Engineer: The target is a DUF5710 domain-containing protein from unclassified Gammaproteobacteria.

Target sequence: MEVTKTLLAGKSGTKRYLREYGDNLYCVRYRQDKEKGKRYTTVELIVDEGQLFKGYYQEVHGPHPTQNVNLQIEFSEFELRDRVKAAGARWDKAKKLWELPFYKVKKLGLESRMVNNNPKIHG

Starting minibinder: ELPPIRPANGARISARIMRRARRLLRRVLRRRRRRGLRTRRLEAVLTPPPPGGSRYLLTITLENQ

Modelled complex:
Amino acid sequence: MEVTKTLLAGKSGTKRYLREYGDNLYCVRYRQDKEKGKRYTTVELIVDEGQLFKGYYQEVHGPHPTQNVNLQIEFSEFELRDRVKAAGARWDKAKKLWELPFYKVKKLGLESRMVNNNPKIHG
Amino acid sequence: ELPPIRPANGARISARIMRRARRLLRRVLRRRRRRGLRTRRLEAVLTPPPPGGSRYLLTITLENQ
Repeated sequence: MEVTKTLLAGKSGTKRYLREYGDNLYCVRYRQDKEKGKRYTTVELIVDEGQLFKGYYQEVHGPHPTQNVNLQIEFSEFELRDRVKAAGARWDKAKKLWELPFYKVKKLGLESRMVNNNPKIHG
Repeated sequence: ELPPIRPANGARISARIMRRARRLLRRVLRRRRRRGLRTRRLEAVLTPPPPGGSRYLLTITLENQ
């Protein structure tokens, strides 16, 4: 499904959505599936928010395209590993994760493999 | 009856955040019902913040415009 338009809350065209979805509205995205001839609307709402720091841009727009992100690839996934390696990914031995710029991750369709920090951080 | 909220990519999400997401979804559906808006198909996904981020996002997908 292709995103055809993104309306950030508070920008032009979002007044009706702010009335419908409330102050937690982050954005509305219009999407299309040309193969099925269908259009979709997705609404993204903020559920919880921490303090805004030097990562504010990343929260609003996701990682910068040239920012390195970490990918989880299982040991047994040799073909996937070879593909990211060919794209220039670096192995981080300490994290046991692959590192690759975000725009390349998007190009490979591997956003679902992106991981946050060390999973050992818990409350 | 509240539709289920799915964690994105099987992410583990705390009960506190899930509870807040359900409360928010319930409010949205109530508001839509008061305005006579139909909710024929609704998919709700809860996404934890990306690296360096701090926002949990509830994504609601609507088939009809």

Analyst: All structures and effects on binding here are computed, not measured.

Engineer: What do Leu37→Glu, Ile60→Leu and Leu62→Ala do to the binder?

Analyst: Predicted stability is about unchanged, so the parent sequence stays. In the binder's second strand, Leu60 keeps its backbone hydrogen bond to target Val43 and adds packing with Tyr21, Val43 and Leu45, but Ala62 only grazes Thr41. Loop residue Glu37 puts like charge beside target Glu20. Gains and losses may cancel.

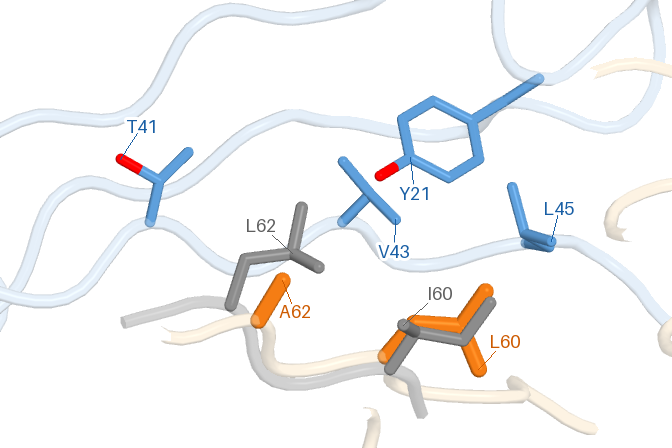
Ile60→Leu and Leu62→Ala near Tyr21, Thr41, Val43 and Leu45, with old side chains gray, new ones orange and target residues blue. Throughout, dashed lines are the polar contacts of just the one model drawn; some don't hold up in repeat predictions, and the text doesn't count them.

Engineer: And Ser54→Pro, in a loop?

Analyst: It makes no real difference to the modelled complex and is not kept. Proline retains the backbone hydrogen bond to target Gly50, though not serine's packing there.

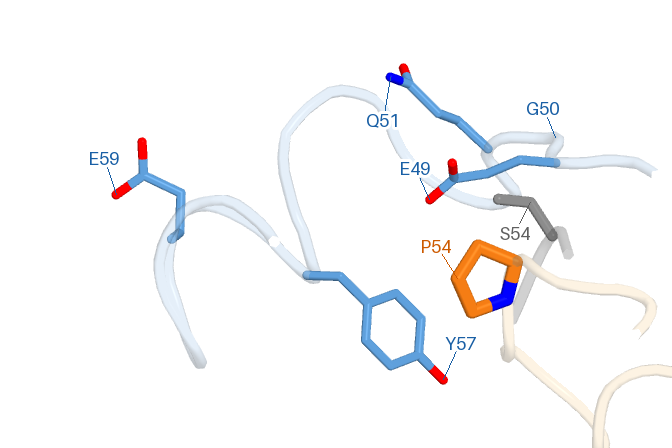
Ser54→Pro near target Glu49, Gly50 and Gln51.

Engineer: What about Ala21→Asp with Pro49→Val?

Analyst: That variant is predicted to destabilize the complex greatly, leaving no reliable pose. Ala21, in the binder's helix, lay against target Val47, where burying a charge could be costly. Pro49 had no lasting contact but may shape its loop, so either edit could be responsible.

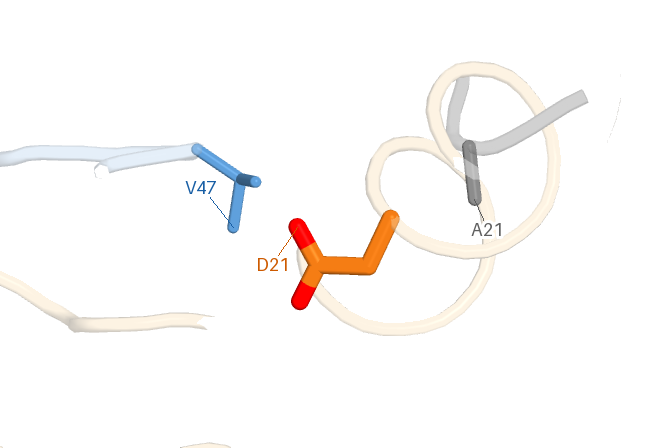
Ala21→Asp beside target Val47.

Engineer: How do Leu37→Glu, Arg55→Leu and Thr61→Ile fare?

Analyst: They are predicted to stabilize the complex, and this variant becomes the parent sequence. Loop residue Leu55 gives up arginine's salt bridge to target Glu49 and its contact with Ile46, but still touches Tyr26 and Glu49. Ile61 meets target Tyr40 and Thr42 as threonine did, with a more hydrophobic surface. Glu37 again sits near target Glu20, so it may simply be tolerated.

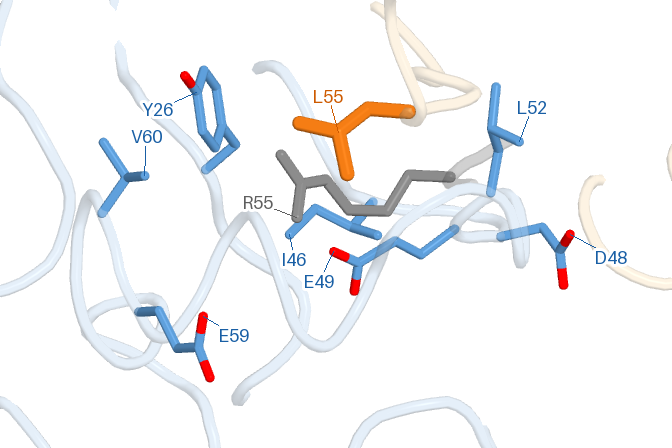
Arg55→Leu near target Tyr26, Ile46 and Glu49.

Engineer: Suppose we add Val28→Thr and Ile60→Val.

Analyst: The prediction is level with the parent sequence, which stays. Thr28 still touches target Tyr21, and Val60 keeps the backbone bond to Val43. The salt bridge to target Glu20 passes from binder Arg32 to Arg35.

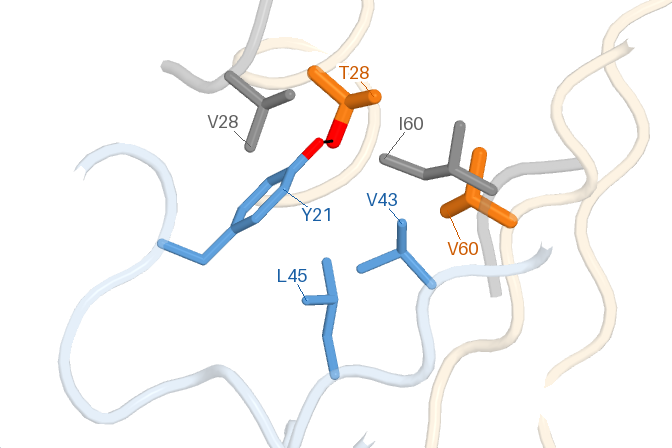
Ile60→Val and Val28→Thr near target Tyr21, Val43 and Leu45.

Engineer: And Tyr56→Arg with Asn64→Ser?

Analyst: The pair is predicted to destabilize the complex. Arg56 keeps tyrosine's backbone bond to target Val47 but loses the bond and packing with Asp48. Ser64 loses asparagine's contact with target Tyr40 and its bond to the Thr41 backbone. Both ends of the binder strand seem to loosen.

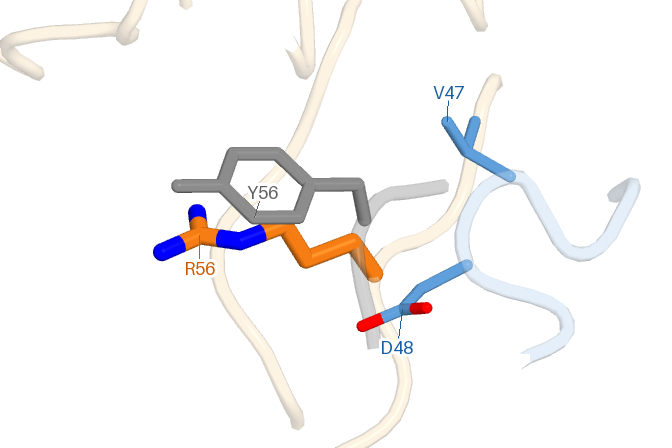
Tyr56→Arg beside target Val47 and Asp48.

Engineer: What does Ile61→Thr do alone?

Analyst: This reversal is predicted to destabilize the complex. Both residues touch target Tyr40 and Thr42, so the difference probably lies in isoleucine's larger nonpolar surface. Ile61 therefore likely contributed to the earlier gain.

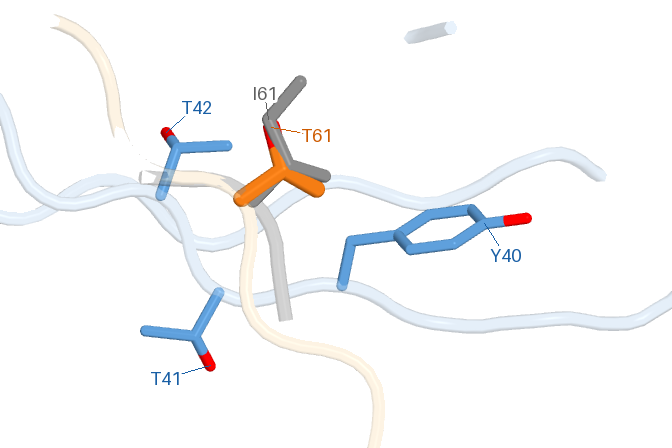
Ile61→Thr near target Tyr40, Thr41 and Thr42.

Engineer: How about Arg35→Asp, Glu37→Lys and Glu63→Tyr?

Analyst: Destabilization is the prediction. Lys37 touches target Glu20 without the former charge conflict, but Asp35 loses arginine's contact with it. Tyr63 finds no stable partner, whereas glutamate touched target Tyr40 and formed a salt bridge with Lys38. Binder Asn64 also lets go of target Arg39, suggesting that the strand's end frays.

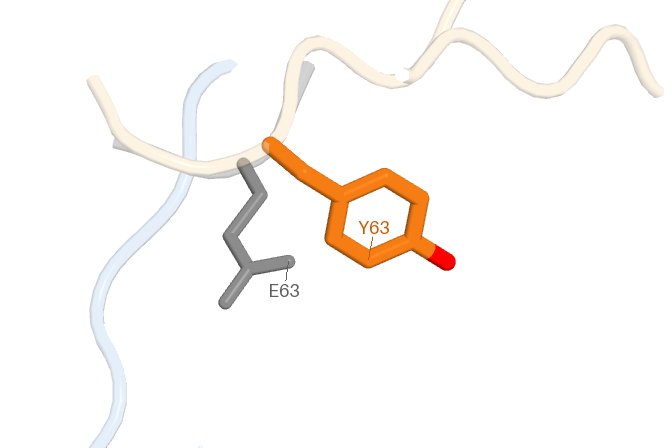
Glu63→Tyr, with the old binder overlaid on the new pose and no target residue near enough to draw.

Engineer: What of Leu55→Tyr, Leu62→Tyr and Glu63→Trp?

Analyst: These aromatics are predicted to destabilize the complex. Tyr55 moves from target Tyr26 and Glu49 to Ile46 and His61. Tyr62 adds a hydrogen bond to target Tyr21, but Trp63 keeps only Tyr40, losing the Lys38 salt bridge. Backbone bonds to target Val47, Asp48 and Gly50 also go, perhaps because the bulk disturbs the fit.

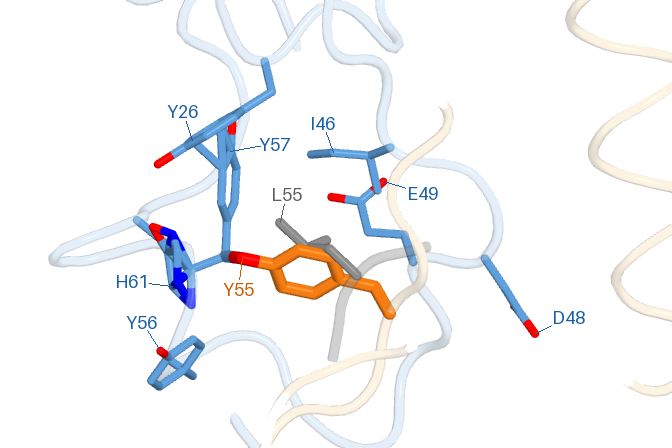
Leu55→Tyr near target Tyr26, Ile46, Glu49 and His61.

Engineer: And Ile60→Val by itself?

Analyst: Alone, it is predicted to destabilize the complex. The backbone bond to target Val43 survives, while binder Asn64 loses packing with Arg39 and Tyr40. The contacts don't explain why the same edit made no difference alongside Val28→Thr.

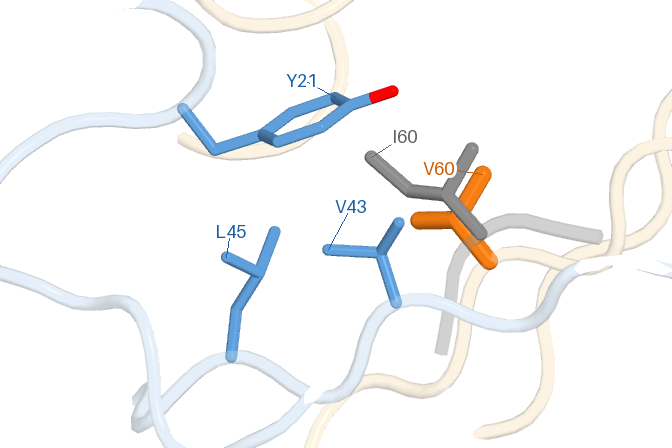
Ile60→Val near target Tyr21, Val43 and Leu45.

Engineer: What happens with Arg16→Lys, Ser54→Asn and Asn64→Gln?

Analyst: Computed stability hardly moves, and the parent sequence stands. Lys16 forms a salt bridge with target Glu49 instead of Asp48. Asn54 loses the bond to target Gly50, while Gln64 preserves most of asparagine's contacts with Arg39, Tyr40 and Thr41.

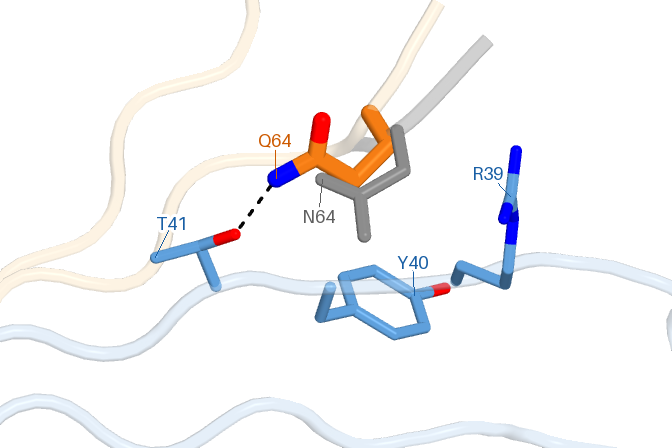
Asn64→Gln beside target Arg39, Tyr40 and Thr41.

Engineer: And Arg31→Ala with Arg35→Lys, in the helix?

Analyst: Together they are predicted to stabilize the complex, giving a new parent sequence. Ala31 touches target Tyr21 as well as Glu20, and Lys35 lies near target Arg16 rather than Arg19. Binder Arg27 now reaches Tyr21 and bonds to the backbone of target Arg19 and Glu20, although binder Arg16 and Arg32 lose salt bridges. The smaller side chain at 31 may make room for Arg27, but neither edit is isolated.

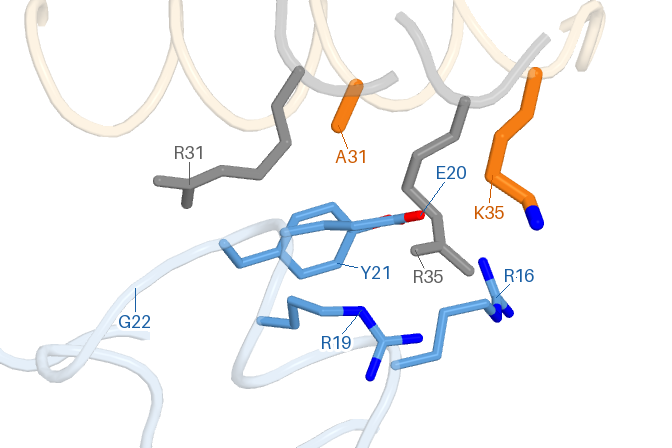
Arg31→Ala and Arg35→Lys near target Arg16, Arg19, Glu20 and Tyr21.

Engineer: How do Arg40→Lys and Ile60→Leu compare?

Analyst: They are predicted to destabilize the complex sharply. Binder position 40 has no lasting contact either way, and Leu60 keeps isoleucine's contacts with target Val43 and Leu45. Binder Arg27 loses its new hydrogen bonds, but the edited residues' own contacts don't explain the drop.

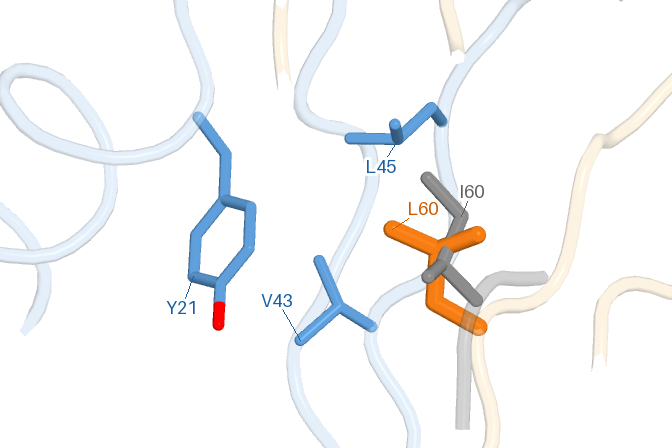
Ile60→Leu near target Tyr21, Val43 and Leu45, with the old binder overlaid on the new pose.

Engineer: What about Leu55→Arg, Ile61→Thr and Leu62→Asp?

Analyst: A large destabilization is predicted. Arg55 trades leucine's contacts with target Phe53, Tyr56 and Tyr57 for Tyr26 and Asp48, and brings like charge near Lys54. Thr61 touches target Tyr40 instead of Thr42, and Asp62 keeps only its backbone bond to Thr41. Lost hydrophobic packing is a plausible cause.

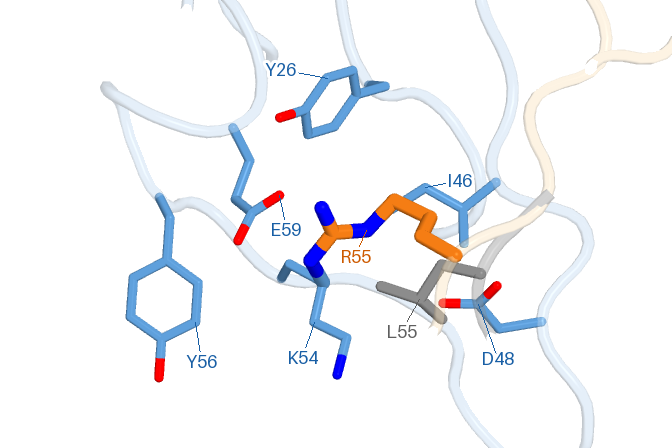
Leu55→Arg near target Tyr26, Ile46, Asp48 and Lys54, with the old binder overlaid on the new pose.

Engineer: And Leu24→Ala, Arg27→Tyr and Ser54→Phe?

Analyst: This variant is predicted to destabilize the complex severely, and the pose shifts. Leu24 rested against target Asn24, Leu45 and Val47, whereas alanine just brushes Leu45. Tyr27 touches target Tyr21 and Gly22 but lacks arginine's hydrogen bonds. Phe54 moves from target Leu52 to Gly50, apparently without compensating.

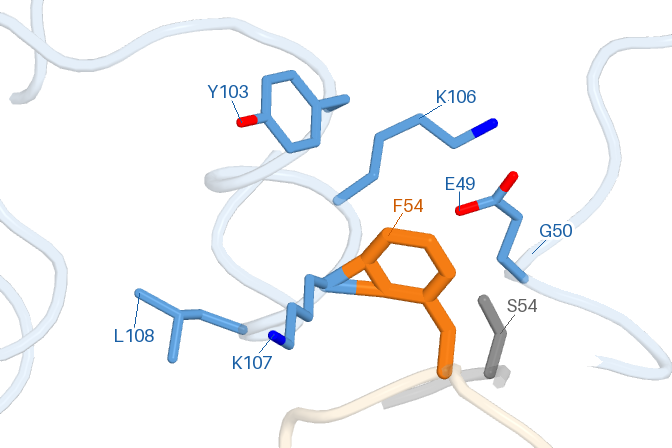
Ser54→Phe near target Glu49 and Gly50, with the old binder overlaid on the new pose.

Engineer: What do Leu24→Phe, Leu46→Lys and Ile60→Leu give?

Analyst: They are predicted to destabilize the complex heavily, with no dependable pose. Phenylalanine may crowd leucine's site by target Leu45 and Val47, and Lys46 introduces charge where leucine grazed Val47. Ile60 also touched Leu45, so no single edit can be blamed.

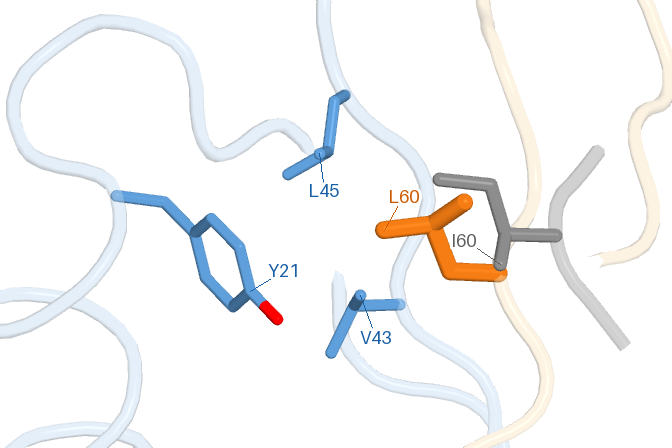
Ile60→Leu near target Tyr21, Val43 and Leu45.

Engineer: And Ala21→Ser?

Analyst: It is predicted to stabilize the complex and is carried forward. Serine, like alanine, only skims target Val47, and binder Leu24 loses its contact there, so the contacts don't account for the gain.

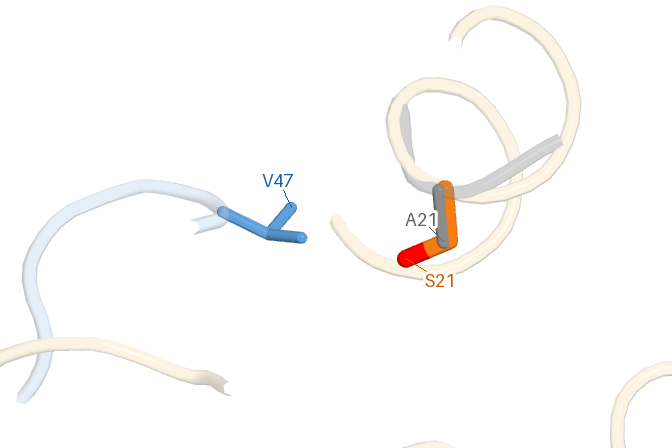
Ala21→Ser beside target Val47, with the old binder overlaid on the new pose.

Engineer: Which design is best overall?

Analyst: That last variant, which carries Ala21→Ser, Arg31→Ala, Arg35→Lys, Leu37→Glu, Arg55→Leu and Thr61→Ile. Its complex is predicted to be far more stable than the starting one, with a confidently modelled interface.

Final sequence: ELPPIRPANGARISARIMRRSRRLLRRVLRARRRKGERTRRLEAVLTPPPPGGSLYLLTIILENQ

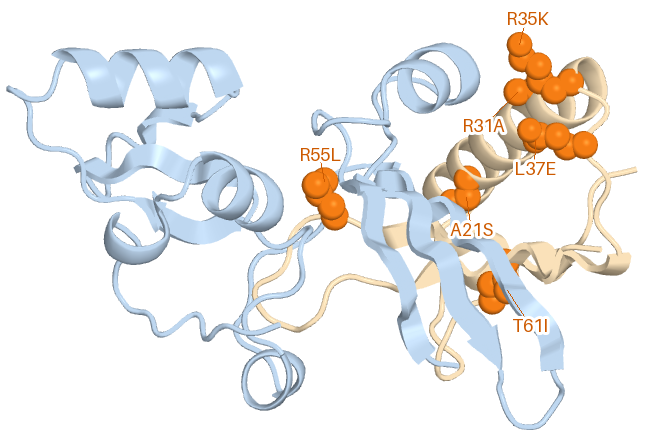
The final complex, with the target pale blue, the binder pale orange and side chains that differ from the start as orange spheres.

Engineer: So what does this target want from a binder?

Analyst: The predictions favor a strand whose positions 56, 58, 60, 62 and 64 pair through the backbone with target Val47, Leu45, Val43, Thr41 and Arg39. The clearest side-chain preferences are isoleucine at 61, against target Tyr40 and Thr42, and isoleucine at 60, by Leu45. Evidence from combined edits also favors hydrophobic leucine at 55, tyrosine at 56 and glutamate at 63 for target Lys38.

On the helix, they favor small, uncharged serine at 21 and, less certainly, leucine at 24, alanine at 31 and arginine at 27 to bond with the backbone of target Arg19 and Glu20. Basic residues at 20, 34 and 35 form salt bridges with target Asp48 and Glu20.

They argue against threonine at 61 and valine at 60 and, with blame shared among edits, against aspartate at 21 or 62, aromatics at 63 and resizing Leu24.